Client: A glutamate with another right beside it marks the site on this target, a plasmid stabilization protein from Methylococcaceae.

The target, possibly one domain of the protein, reads: MKLVVINFSGNVGKSTVAAHLLKPHMPGAGLFSVETINDDAATDGLDVETYKGKKYRELLEEIFLLDDAIVDVGASNVEDFTNLMAQYHDSHKQFDFYVVPTVKEKKQTIDTIRTIKALSAMGIPKQKIRVVMNKVEVDDDIHEEFGSLFGLASVDKSFVINDKCVIYNNEAFDQCKDLGVPLFDMVNDKNDYREQAKAAKAEGRTDDAERLVKLALLKMIAVTAQKNLDQVFKALF

The starting minibinder reads: MSFGIDFEKFSKEGLEIVKLLFEFLEPDDDEEFEKLLEKGRERMRENNFSPEEKERIEKHMELIKRQFERWEERR

In silico complex, binder last:
Amino acid sequence: MKLVVINFSGNVGKSTVAAHLLKPHMPGAGLFSVETINDDAATDGLDVETYKGKKYRELLEEIFLLDDAIVDVGASNVEDFTNLMAQYHDSHKQFDFYVVPTVKEKKQTIDTIRTIKALSAMGIPKQKIRVVMNKVEVDDDIHEEFGSLFGLASVDKSFVINDKCVIYNNEAFDQCKDLGVPLFDMVNDKNDYREQAKAAKAEGRTDDAERLVKLALLKMIAVTAQKNLDQVFKALF
Amino acid sequence: MSFGIDFEKFSKEGLEIVKLLFEFLEPDDDEEFEKLLEKGRERMRENNFSPEEKERIEKHMELIKRQFERWEERR
Repeated sequence: MKLVVINFSGNVGKSTVAAHLLKPHMPGAGLFSVETINDDAATDGLDVETYKGKKYRELLEEIFLLDDAIVDVGASNVEDFTNLMAQYHDSHKQFDFYVVPTVKEKKQTIDTIRTIKALSAMGIPKQKIRVVMNKVEVDDDIHEEFGSLFGLASVDKSFVINDKCVIYNNEAFDQCKDLGVPLFDMVNDKNDYREQAKAAKAEGRTDDAERLVKLALLKMIAVTAQKNLDQVFKALF
Repeated sequence: MSFGIDFEKFSKEGLEIVKLLFEFLEPDDDEEFEKLLEKGRERMRENNFSPEEKERIEKHMELIKRQFERWEERR
């Protein structure tokens, strides 16, 4: 399965979607980033192959014979990426889905619609264009906050939006970045960090015990985040 | 459908008003929001809609108004 993660707007959590939602469910998939300038080399411990937006042909050469791929298109490269995709006749058919992360804010909602229109104009069918609502608070009313997108999907019939495709805010995403550990690895880690922290404290290793407590707490938050992401992945496809 | 609005129930003329009202999602249109709502009301007065369709259009206007107000509060 070959996926594109794309939005004209920044700050919609595209990297969270590519690295934490999609990659764990596609373990054999290459993770590809289309960036003009690498904003941060921190990839949450994942191996990412990076391309400039004008290098669309080189990206296609790399992924053409792959079974699975995830392409994360940086906001500043979306215009070049979509323009080049349109020039390479039918190259959009190489991808099975176009995942469009959005948030409840005005700028990003408008850019979400702009992104969907650009994809639709290339002949990409409704069923391949999938919206993910991101950065949602637990007490948000999804149908109020994203009501304009739900309404537009019904009227234009150019994309799919599902009220189960909701990624909630979680501290685990920032803590994984800060500690330099991947979310998926923390969830599947067999270490008992609480027992290790107890042992470190008993041996007078106070700094080690403090770090191990942080890892124990991160693992707990990571499990909750991963359950949310697993539900979204199941609902998305 | 989460707002009790079934967009498939709109008549052709009602759907044209609904599509007009989605223009609040266009870039650089936020300064004209009240004009957009008034355009929608004028179009309603120009048509002989059933009471049920008038209510559906008014629900859509209220949804858009609440969305705009939430965005303004976050500025």

How do they meet?

Consultant: That acidic pair, target E144 and E145, forms salt bridges with arginines on the binder's third helix, while binder W71 lies against target E105, K106 and T109. The binder's first helix covers target S148, G151, L152 and V155. All structures and effects on binding here are computed, not measured.

Client: In what direction, if any, would V18I/R70K move predicted binding?

Consultant: Sharply downward. Binder K70 keeps the salt bridges to the acidic pair but loses arginine's hydrogen bond to the target E144 backbone. On the first helix, I18 presses closer to target V155. The pose shifts, and neither mutation can be blamed alone.

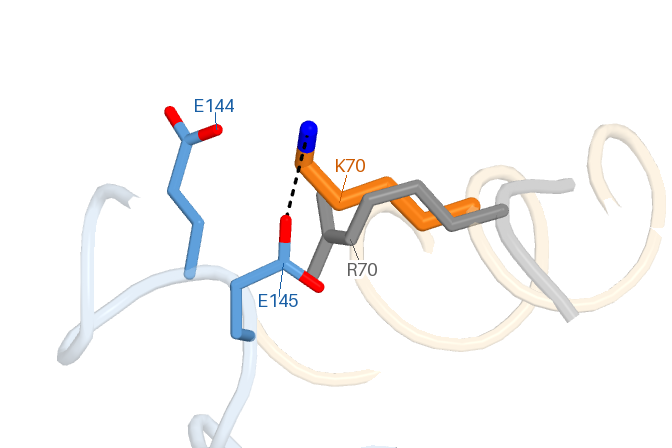
R70K beside target E144 and E145, with the old side chain gray, the new one orange and target residues blue. In every panel, a dashed line is a polar contact in that particular model; only those that persist from model to model count as bonds in the text.

Client: Is predicted binding better after M1Q/G14E/R66K, or not?

Consultant: Not. It's worse. Binder Q1 only grazes target H143, and position 14 stays out of contact. The shorter K66 loses its salt bridge to target E144, and binder E26 loses its own to target K117, so weaker charge pairing may contribute.

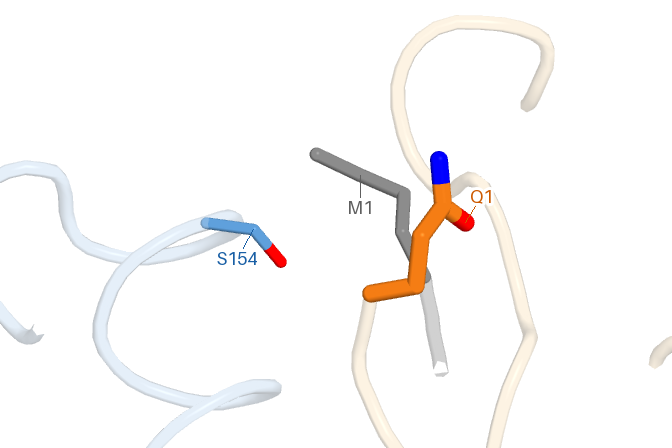
M1Q, shown with target S154.

Client: Does the H60Y/R70K variant still hold on as well as the starting design?

Consultant: No, it is predicted to hold on less well. Binder Y60 reaches from the third helix to hydrogen-bond with the target G147 backbone. However, K70 lacks arginine's backbone bond, and the binder's opening loop loses contacts at F3, F7 and E8, which may outweigh the gain.

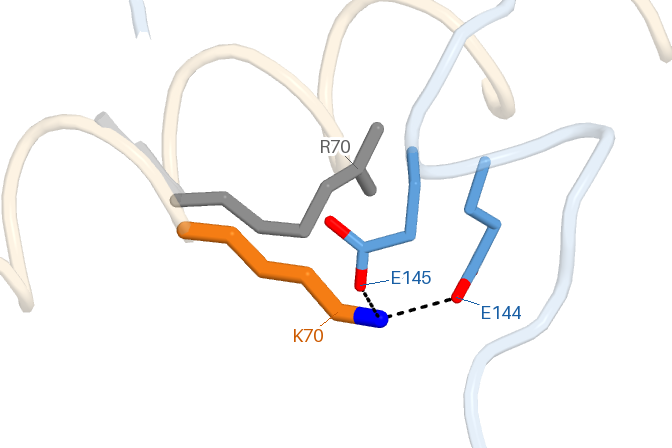
R70K next to target E144 and E145.

Client: Which way, if any, would F22L/P27V move binding?

Consultant: Upward, by prediction, making this the running best. On the first helix, the smaller L22 keeps target S148 and L152 while releasing G151 and V155. In the following loop, V27 makes a backbone hydrogen bond to target K106, and binder D28 gains a salt bridge to that lysine. Removing proline plausibly frees the loop, though the two mutations' effects aren't separated.

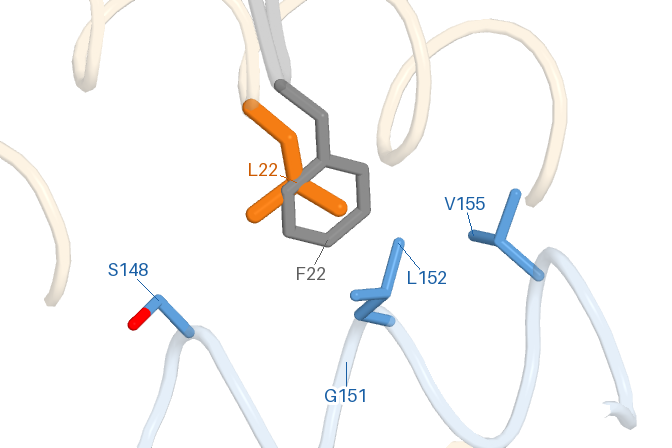
F22L among target S148, G151, L152 and V155.

Client: With those carried forward, is binding better after K19I/W71Y, or not?

Consultant: Not. It's predicted to be far worse. Binder position 19 touches target V155 either way. Y71, however, loses tryptophan's hydrogen bond to the target K104 backbone and its contact with T109, suggesting that a single ring cannot span this patch as the indole does.

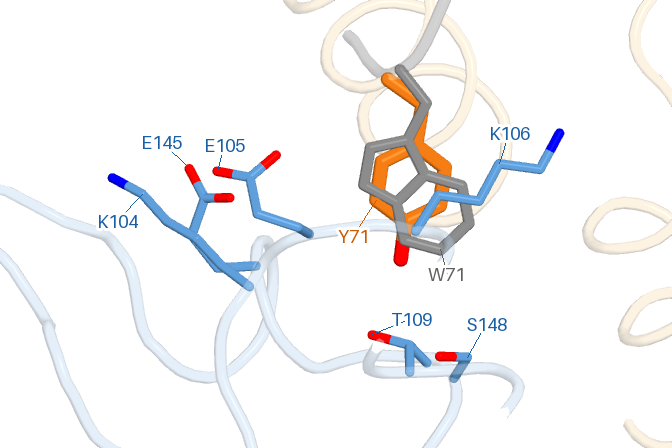
W71Y with target K104, E105, K106 and T109.

Client: Does the V18I/R66K variant hold on as well as the running best?

Consultant: Yes, about as well in the prediction, and it isn't adopted. Binder I18 adds contact with target G151, and K66 keeps the salt bridge to target E144 this time, while R70 loses its backbone bond. Gains and losses appear to cancel.

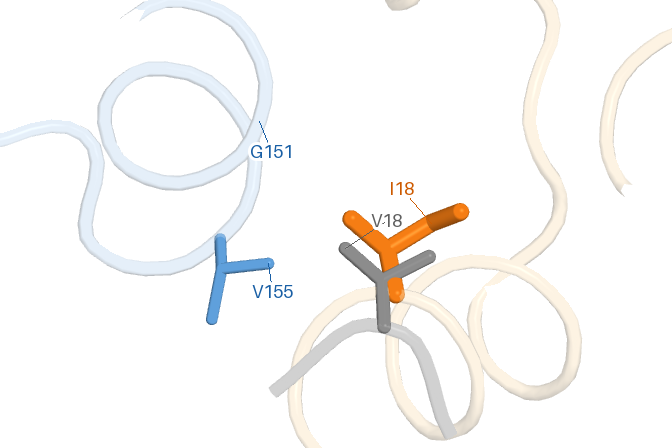
V18I beside target G151 and V155.

Client: In what direction, if any, would F7L/Q67H/W71V move binding?

Consultant: Far downward in the prediction, with no reliable placement of the binder. Previously, binder F7 lay on target F150, G151 and S154, Q67 bonded to the target E145 backbone, and W71 covered the patch around target K106. Shrinking both aromatics probably costs packing, but the new contacts are unknown.

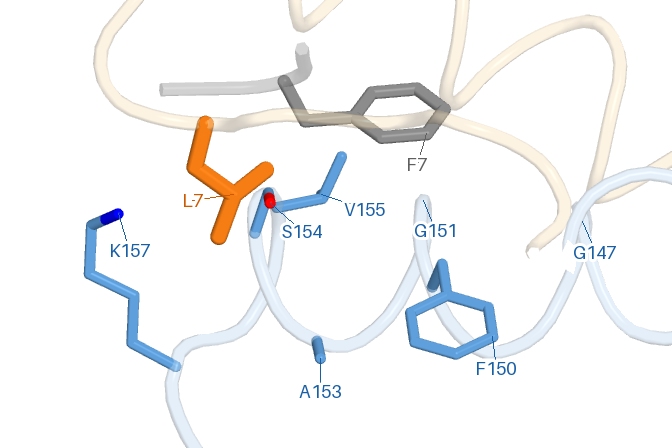
F7L laid onto the earlier design's pose, near target F150, G151 and S154.

Client: Is binding better after G4N/Q67L/R74Y, or not?

Consultant: Not. It's predicted to be far worse, again without a trustworthy pose. Binder G4 only brushed target H143. Leucine's side chain cannot replace Q67's hydrogen bond, nor tyrosine R74's salt bridge to target E105, so lost polar contacts are a reasonable guess.

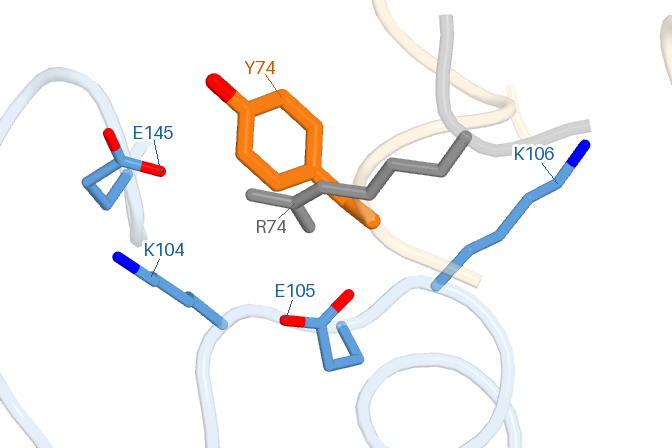
R74Y laid onto the earlier design's pose, near target K104, E105 and E145.

Client: Does the F10Y/H60Y variant still hold on as well as before?

Consultant: Yes, predicted binding is about level, so the running best stays. Binder Y10, in the opening loop, makes no lasting contact. Y60 again bonds to the target G147 backbone and rests on G151, so an added contact need not bring a benefit.

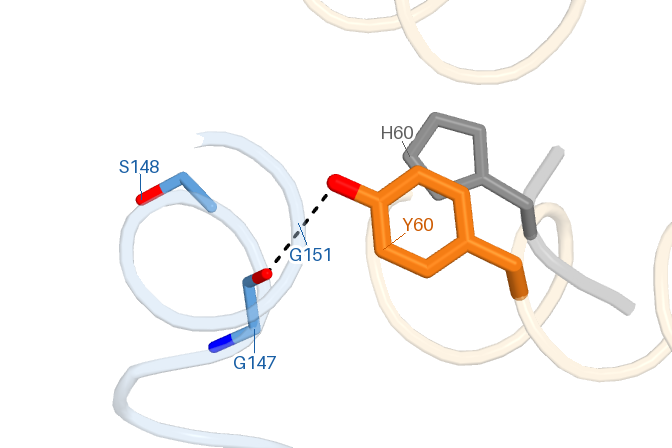
H60Y with target G147, S148 and G151.

Client: Where, if anywhere, would L63N/R70Q move predicted binding?

Consultant: Steeply downward. On the third helix, N63 loses leucine's contact with target G147. Neutral Q70 gives up the salt bridges to the acidic pair and the backbone bond, merely skimming target E145. The missing charge is a likely contributor.

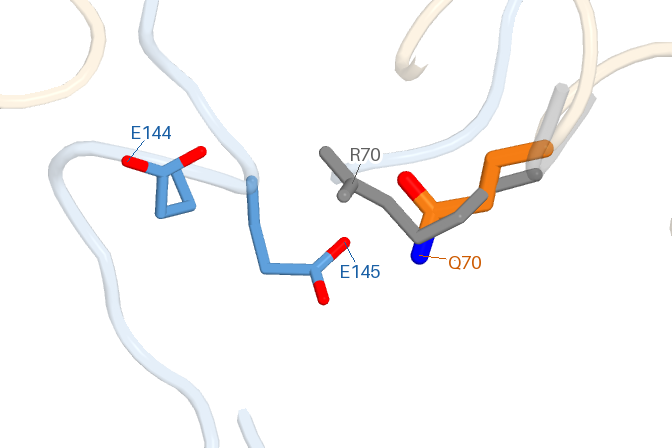
R70Q beside target E144 and E145.

Client: Is predicted binding better after F7I/L22I/R74M, or not?

Consultant: Not. It's much worse, and the pose shifts. Binder I7 and I22 scarcely reach target V155 and L152, respectively, and M74 cannot keep the salt bridge to target E105. Isoleucine branches near the backbone and may fit this surface poorly, though this round doesn't isolate that.

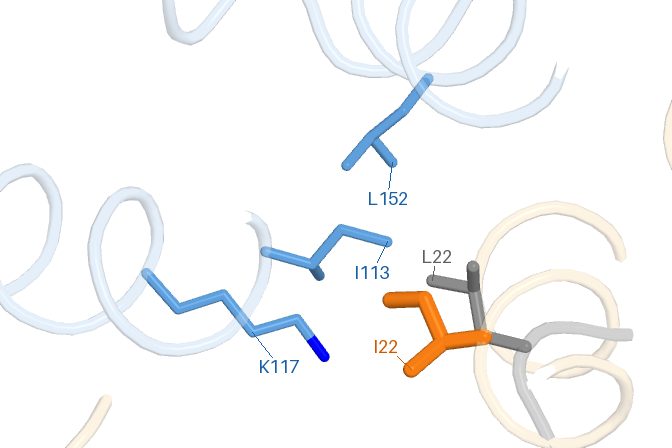
L22I with the old binder laid onto the new pose, near target I113, K117 and L152.

Client: Does the L63Q/R70E/R75M variant hold on as well as the running best?

Consultant: No, it is expected to hold on less well. Binder E70 puts a negative charge near target E145, presumably replacing attraction with repulsion. Q63 gains a hydrogen bond to the target H143 backbone, which may soften the loss. The binder's last residue stays out of contact.

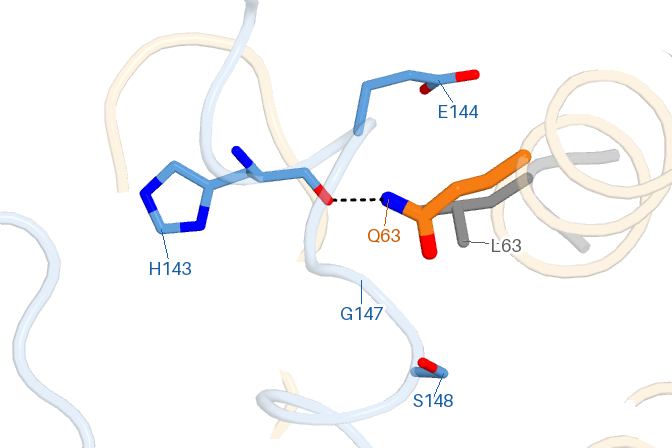
L63Q among target H143, E144, G147 and S148.

Client: In what direction, if any, would V27D/W71Q move predicted binding?

Consultant: Far downward, and no dependable pose emerges. Binder V27 and W71 both contacted target K106. Glutamine can donate a hydrogen bond but lacks tryptophan's broad ring, a possible cause that fits the other replacements at 71.

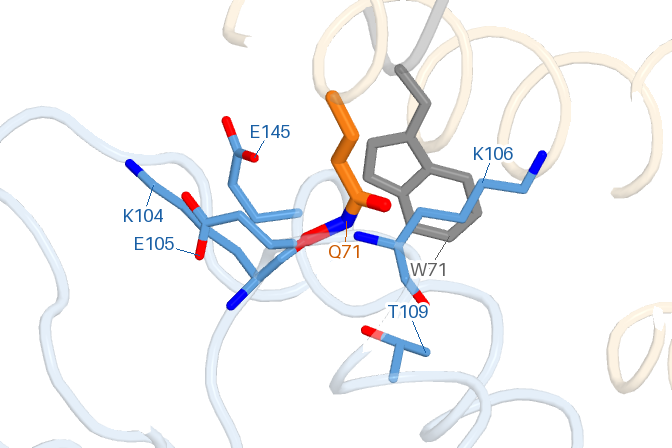
W71Q with target K104, E105, K106 and T109.

Client: Is binding better after D28G/L63Q, or not?

Consultant: Not. The prediction is worse. Binder Q63 hydrogen-bonds to target E144 and the H143 backbone, but G28 loses the salt bridge to target K106, and binder V27's backbone bond goes too. Releasing that lysine may cost more than glutamine supplies.

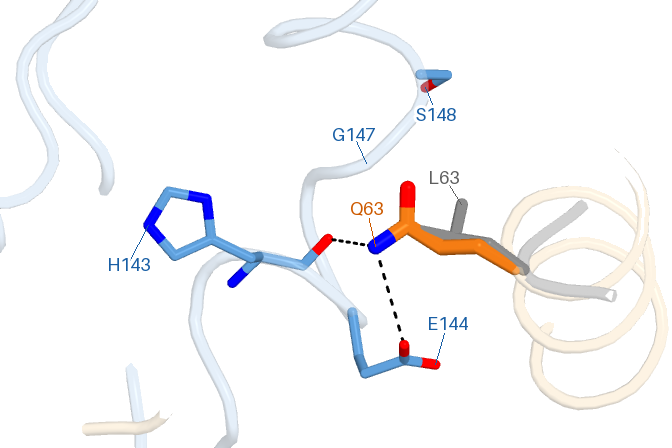
L63Q beside target H143 and E144.

Client: Does the L22F/F24E variant still hold on as well as before?

Consultant: No, its predicted hold is far weaker. Binder F22 regains its original contacts, but E24 loses phenylalanine's packing against target S148. Salt bridges from binder D28 and R74 also disappear. This end of the first helix may need a nonpolar residue at 24, although restoring F22 could share the blame.

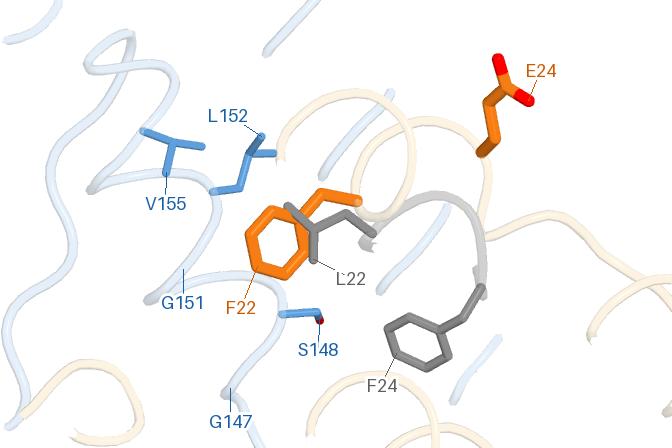
L22F and F24E near target S148, G151, L152 and V155.

Client: Which way, if any, would E23D/R66K/R70K move predicted binding?

Consultant: Upward, giving a new running best. Binder D23 has no lasting contact, K66 rests on target E144 without a salt bridge, and K70 still pairs with both glutamates. Elsewhere, binder S2 gains a backbone hydrogen bond to target D141, and L63 moves from target G147 to H143 and E144. These contacts don't clearly explain the gain, and both lysines also appear in losing rounds, so context seems to matter.

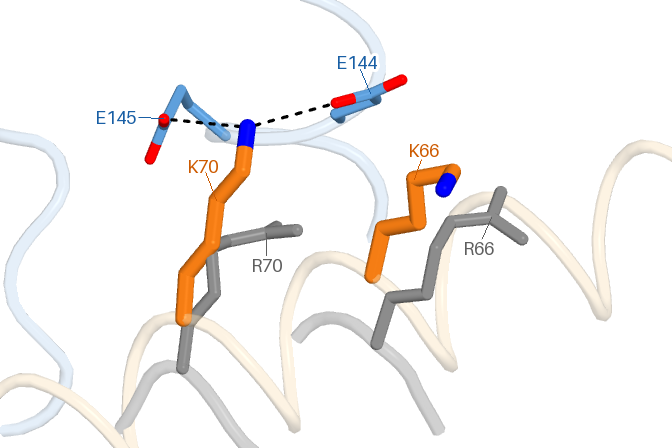
R70K and R66K beside target E144 and E145.

Client: Which design is best overall?

Consultant: The one carrying F22L/E23D/P27V/R66K/R70K. Its predicted binding is far better than the starting design's, and its interface is modelled with confidence.

It reads: MSFGIDFEKFSKEGLEIVKLLLDFLEVDDDEEFEKLLEKGRERMRENNFSPEEKERIEKHMELIKKQFEKWEERR

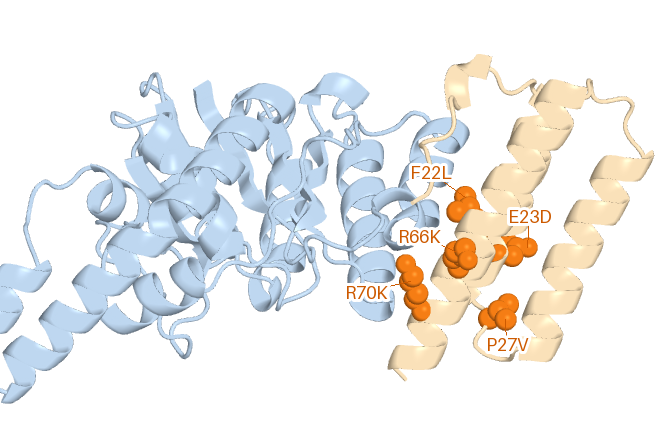
The whole final complex, with the target pale blue, the binder pale orange and side chains that differ from the start as orange spheres.

Client: So what does this target want from a binder?

Consultant: On the third helix, the predictions favor a positive charge at 70, facing target E144 and E145, and tryptophan at 71, combining broad packing with a bond to the target K104 backbone. They also favor keeping binder Q67, which ends up hydrogen-bonded to the target backbone at E145, G147 and S148, and R74, within reach of a target glutamate.

Across the less charged surface from target S148 to V155, they favor nonpolar binder side chains: phenylalanine at 7 and 24, and leucine at 22. The binder loop does best with V27 and D28 engaging target K106.

They argue against a neutral or acidic residue at binder position 70, smaller replacements for the aromatics at 7 and 71, an acid at 24, and glycine at 28. Because every round changes several residues together, each of these preferences remains an inference.